User: The target is the Rho-binding antiterminator from Photobacterium damselae.

Target sequence: MKEYQPIACQRYDYIEIACMHHYQLTVELLDGTVIQGQAIDTKIENKQEFLLLDVSSKKEDSIIQVRLDHIHQLTVTTPNPQFTHVTIVEKNE

Starting nanobody, numbered sequentially along the chain: QVQLVETGGGLVQPGGSLRLSCTASGFAFQYYTMNWVRQAPGKGLEWLSSIGSSGSSTTYADSVKGRFTISRDNAKNTLYLQMNSLQPDDTAVYFCARDKQPGDPGELKYWGQGTQVTVSS

Folding the sequences together gives this model.
Amino acid sequence: MKEYQPIACQRYDYIEIACMHHYQLTVELLDGTVIQGQAIDTKIENKQEFLLLDVSSKKEDSIIQVRLDHIHQLTVTTPNPQFTHVTIVEKNE
Amino acid sequence: QVQLVETGGGLVQPGGSLRLSCTASGFAFQYYTMNWVRQAPGKGLEWLSSIGSSGSSTTYADSVKGRFTISRDNAKNTLYLQMNSLQPDDTAVYFCARDKQPGDPGELKYWGQGTQVTVSS
């Protein structure tokens, strides 16, 4: 899936909430990649929108950007969140 | 700053084997798909293989399938390419490369300097 497809507004709200509260997330991408990091912000680049995650490793501090339409699932690991698990983009082949 | 450094190239006889390594720094290696690409003298870039972040998802170009094996060690931030049954037309500079971002295959943004592999009798 190479062409950017805007995600539904309702699903974007979960991304916005996660960024507003800086939730610690487990993010599963459509290709099966699993990233654990803190939601920081969103970014628009070349008419595509990305979630910025801080994935601070013991050796490297790094911000990773993931394109919103590549996100399959978010799981929140921060205590007492407004949501715990949501699907952003459904998997299909 | 993203750095990729390839090692392990050299001169080998036809039918021989080599193992290439690519050491990564400056980014969270464990989350990115990594790739091997080569460029033969006077030729364009040829994608050879990709390996997903966990190491379990691998793909190969038809030209190397069955002879080359991609692997990674996320604890050592290192990507590998085992090359067997090498022939003279495998002679090339071999590069490791990283995708632009996680989950976005096919756009290789960061490259190493390359390592020369020469297959000659």

Every structure and effect on binding here comes from computation rather than measurement.

Does Y31M in the nanobody reduce binding to the target?

Advisor: Yes, it sharply reduces predicted binding. In CDR1, Y31 rests against the target's V34, I35, V55 and I64, while the methionine variant has no reliable pose. A flexible chain probably covers this hydrophobic patch less well than a flat ring.

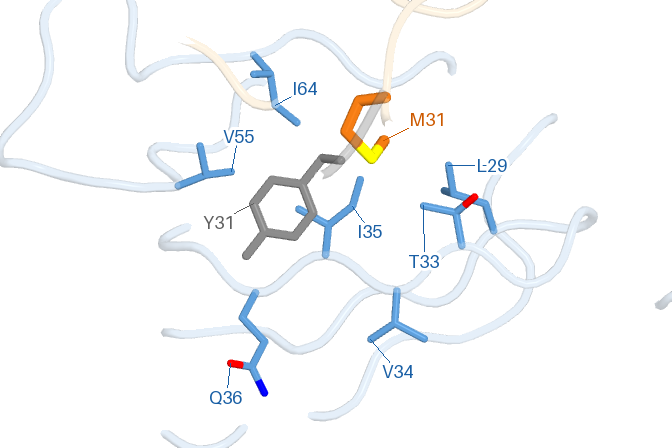
Y31M near target V34, I35, V55 and I64, with the old side chain gray, the new one orange and target residues blue. Throughout, dashed lines are the polar contacts of just the one model drawn; the text counts only contacts that most of the models share.

User: Rate Y31S with G103L: helps, hurts, or neutral?

Advisor: Hurts badly, by prediction. Serine removes the ring at 31, and leucine adds bulk in CDR3 where the G103 backbone hydrogen-bonds to target H70. The variant cannot be placed with confidence, and either mutation could be responsible.

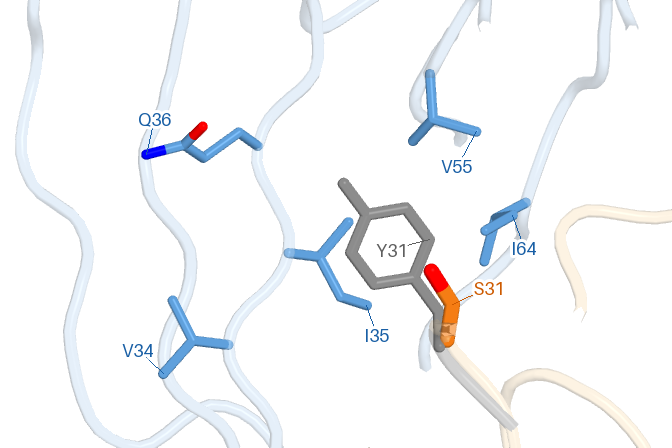
Y31S laid onto the earlier pose, beside target V34, I35, V55 and I64.

User: Tell me if S53Y compromises binding.

Advisor: Yes, predicted binding is severely compromised. S53 in CDR2 only grazes target T33. Tyrosine may be too large for that space, though there is no dependable pose to confirm a clash.

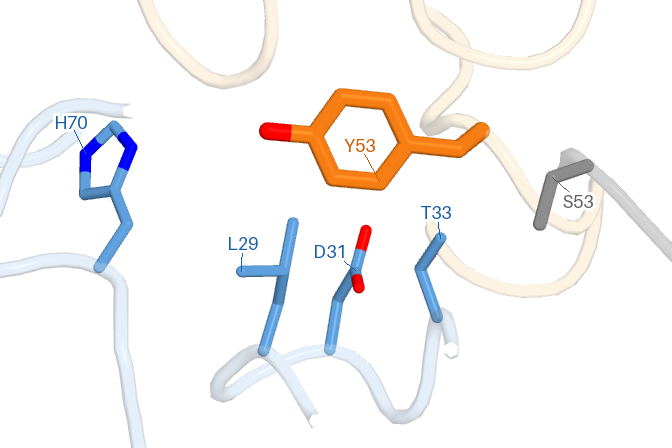
S53Y with target L29, D31, T33 and H70.

User: Does Y32N reduce binding?

Advisor: Yes, the computed loss is large. Y32 in CDR1 leans on target I64, and with asparagine the docking becomes uncertain. A short polar amide is plausibly a poor partner for isoleucine.

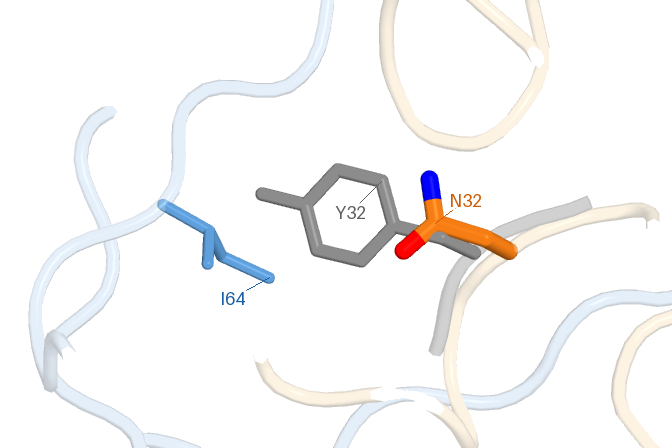
Y32N beside target I64.

User: Rate S53D: helps, hurts, or neutral?

Advisor: Hurts in the model, though less than tyrosine does. The light touch on target T33 gives way to an unresolved pose. Aspartate's charge may be costly to bury, and both substitutions suggest that 53 suits something small and neutral.

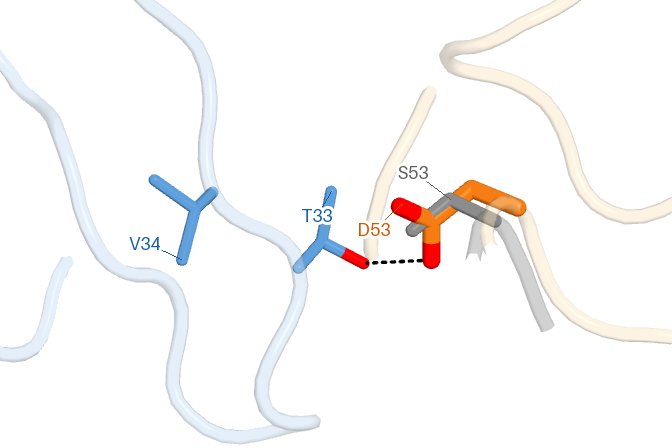
S53D near target T33 and V34.

User: Tell me if Q101Y compromises binding.

Advisor: It doesn't; it strengthens predicted binding, and this variant replaces the start as the incumbent. Q101 in CDR3 lies against target F50 and Q65 and hydrogen-bonds to Q65. Tyrosine keeps both packing partners and bonds to target E45 instead, while binder D104 gains a salt bridge to target R67. A ring tipped with a hydroxyl seems to suit this mix of aromatic and acidic neighbours.

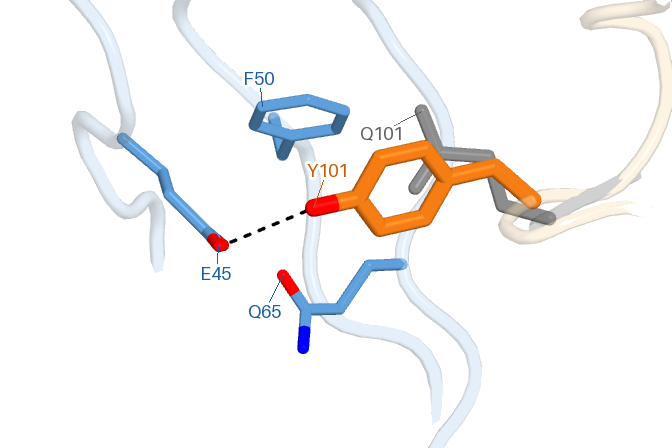
Q101Y among target E45, F50 and Q65.

User: Does Y31W with G103P reduce binding?

Advisor: Yes, predicted binding falls far below the incumbent's, and no trustworthy pose emerges. Tryptophan may overfill the hydrophobic site of Y31, or proline may distort the backbone that G103 offers to target H70. The pair leaves those explanations unseparated.

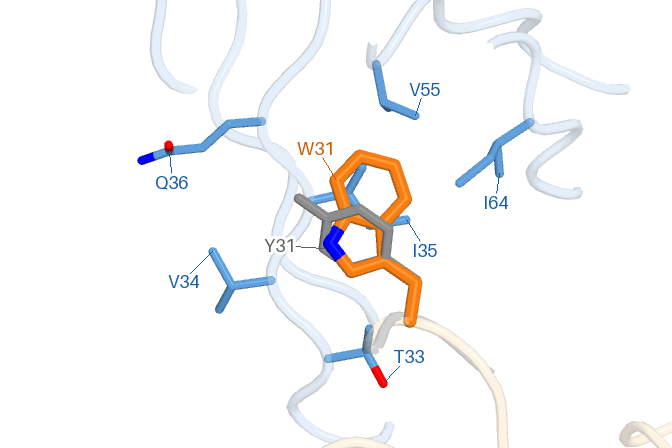
Y31W laid onto the earlier pose, near target V34, I35, V55 and I64.

User: Rate A28L: helps, hurts, or neutral?

Advisor: Hurts, as computed. A28 in CDR1 brushes target V55, D61 and I64. Leucine settles against I64, but binder Y31 loses its contact with target V34, so the added bulk may nudge a more valuable residue out of place.

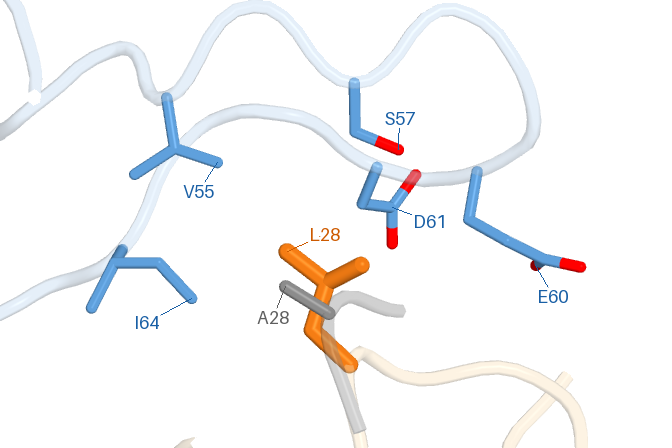
A28L with target V55, D61 and I64.

User: Tell me if P105I with K109A compromises binding.

Advisor: It doesn't; modelled binding strengthens, and both mutations enter the incumbent. In CDR3, P105 hardly reaches target M1, whereas isoleucine lies against target R67 and H70 and forms a backbone-to-backbone hydrogen bond with target K2. Replacing proline frees a backbone NH, which may help.

Binder D104 trades its R67 salt bridge and H70 contact for a backbone hydrogen bond to K2 and contact with target D31, and binder E107 now meets M1. Position 109, also in CDR3, has no lasting contact either way, but neither mutation is tested alone.

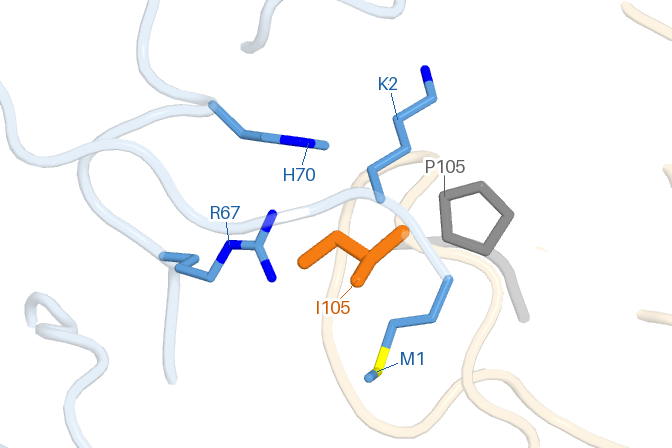
P105I near target M1, K2, R67 and H70.

User: Does Y101H with G106M reduce binding?

Advisor: Yes, it is expected to. H101 still lies against target F50 and Q65, but bonds to the Q65 backbone instead of E45. Nearby in CDR3, G106 skims target M1, while methionine finds no stable partner. Binder D104 and I105 also lose their bonds to target K2, and D104 leaves target D31. Histidine may be too short to reach E45, or losing glycine may reshape the loop.

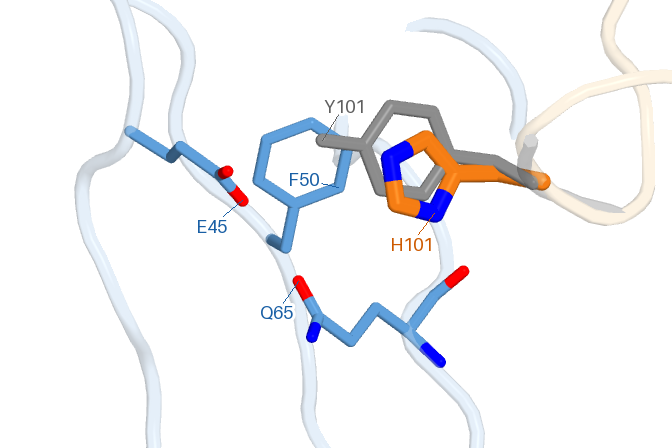
Y101H among target E45, F50 and Q65.

User: Rate I105W with E107V: helps, hurts, or neutral?

Advisor: Helps, by prediction, and the incumbent takes both CDR3 mutations. Position 105 gives up target K2, R67 and H70 for a hydrogen bond to target D31, a natural partner for the indole NH. Position 107 lets go of target M1. Binder P102 leaves target I64 and gains a backbone hydrogen bond to H70, while binder D104 releases K2 and D31. The loop appears to settle differently, and neither mutation can claim the gain alone.

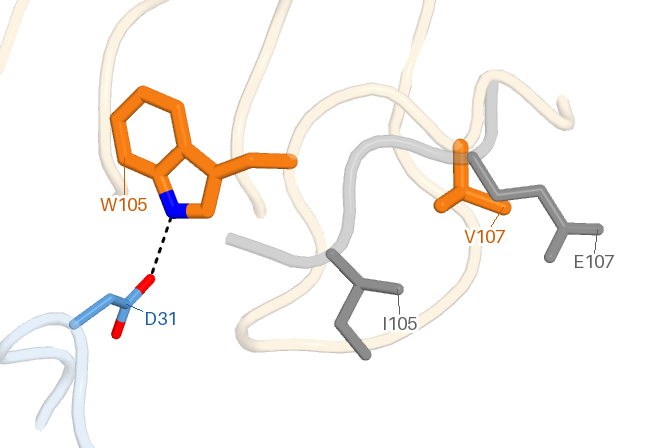
I105W and E107V with target D31, the old binder laid onto the new pose.

User: Tell me if F27Q compromises binding.

Advisor: No, predicted binding is intact and about level, so the incumbent keeps F27. This CDR1 phenylalanine has no persistent target contact. Glutamine reaches target S62, but that touch apparently adds little.

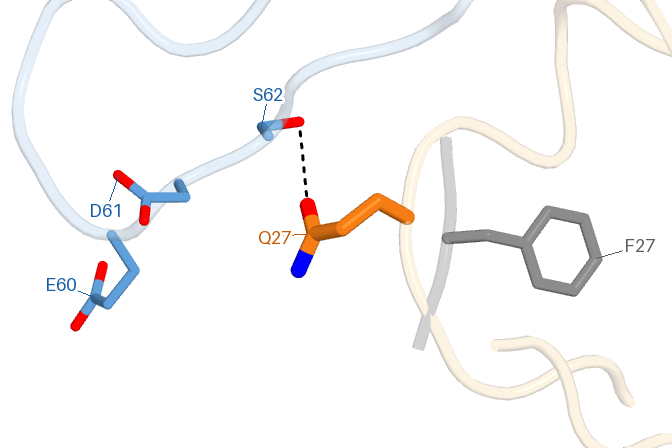
F27Q near target E60, D61 and S62.

User: Does Y32S reduce binding?

Advisor: Yes, the modelled drop is steep. In the incumbent, Y32 only grazes target I64, so losing that contact hardly explains the result. Binder P102 also loses its backbone bond to target H70. Taken with Y32N, this suggests that the ring helps hold the binding loops in shape.

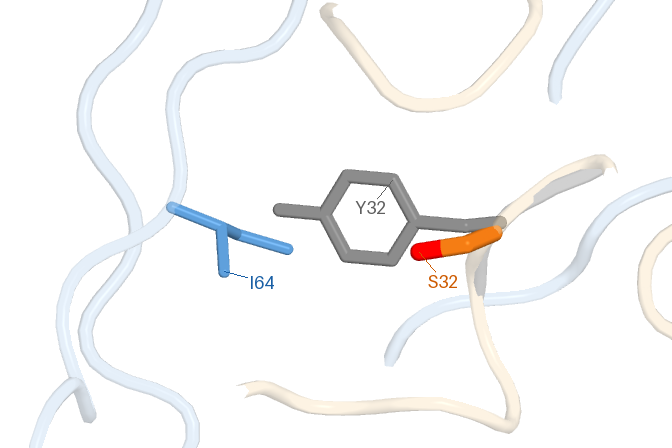
Y32S beside target I64.

User: Rate W105H: helps, hurts, or neutral?

Advisor: Hurts, according to the prediction. Histidine keeps the hydrogen bond to target D31 and even packs against it, but binder Y101 loses its bond to target E45. Bonding to D31 therefore seems insufficient, and the larger indole may also help position CDR3.

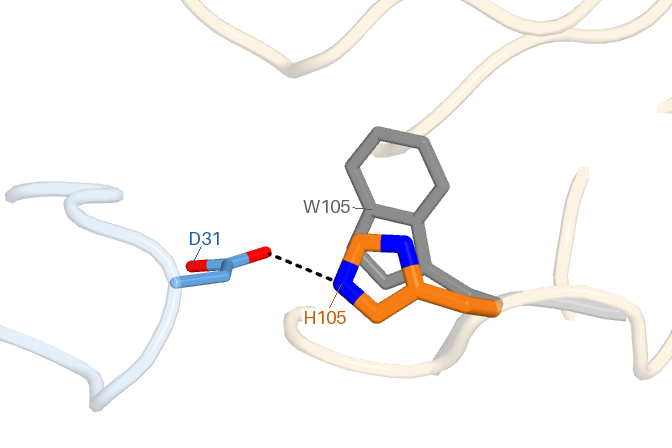
W105H beside target D31.

User: Tell me if F27Y with A28H compromises binding.

Advisor: No, computed binding stays about the same, and neither is carried forward. Position 27 remains without a stable contact. Where A28 skims target V55 and S62, histidine rests on target V55 and I64 and hydrogen-bonds to the target's D61 backbone. Binder Y31 and P102 regain I64 too. The contacts don't explain why this brings no gain.

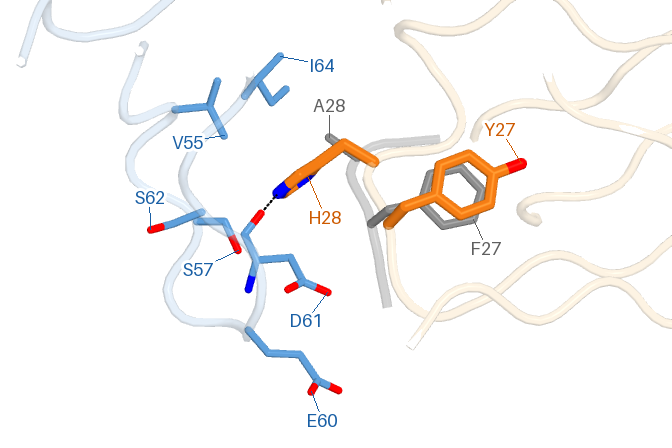
A28H and F27Y near target V55, D61, S62 and I64.

User: Does the nanobody's T33Q with W105P reduce binding?

Advisor: Yes, it greatly reduces predicted binding. Binder T33 in CDR1 lightly touches target D31 and W105 bonds to it, but neither replacement holds a contact. Target H70 loses its bond with binder P102 and meets G103 and D104 instead, and binder Y31 regains target I64. Proline cannot donate a hydrogen bond and restricts the backbone, which makes it a likely cause, though T33Q may contribute.

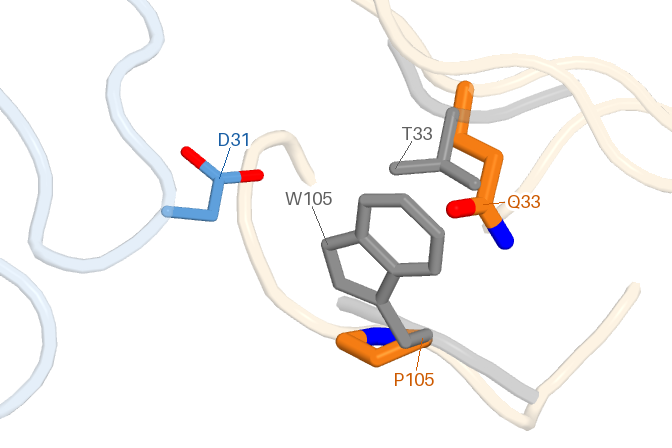
W105P and T33Q with target D31.

User: Which design ranks highest overall?

Advisor: The incumbent, which differs from the start by Q101Y, P105W, E107V and K109A. It is predicted to bind far better than the start, with a confidently modelled interface.

Final sequence: QVQLVETGGGLVQPGGSLRLSCTASGFAFQYYTMNWVRQAPGKGLEWLSSIGSSGSSTTYADSVKGRFTISRDNAKNTLYLQMNSLQPDDTAVYFCARDKYPGDWGVLAYWGQGTQVTVSS

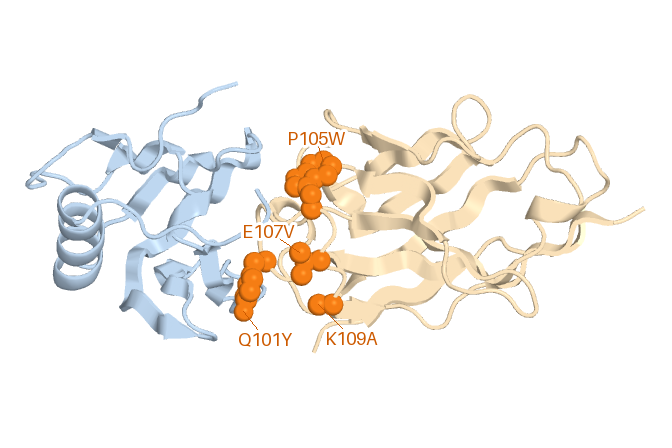
The whole final complex, with the target pale blue, the binder pale orange and side chains that differ from the start as orange spheres.

User: What does this target want from a binder?

Advisor: The predictions favor tyrosine at binder position 31, covering target T33, V34, I35 and V55, and a small neutral serine at 53, which touches and hydrogen-bonds to target T33 in the final model. In CDR3 they favor Y101, spanning target F50, Q65 and E45; P102, resting on target I35 with its backbone bonded to H70; and W105, a large aromatic donor for target D31. Binder Y32 appears to matter as a support. V107 and A109 arrive only in pairs with other mutations, so their own value is unknown.

The predictions disfavor methionine at 31, small polar residues at 32, bulk or negative charge at 53, leucine at 28 and histidine at 105. Other replacements of Y31, changes to G103, histidine at 101 and a return to proline at 105 also fare poorly, though only paired mutations test them. Extra contacts from 27 and 28 bring no predicted benefit, so a new contact is best judged together with what happens across the rest of the interface.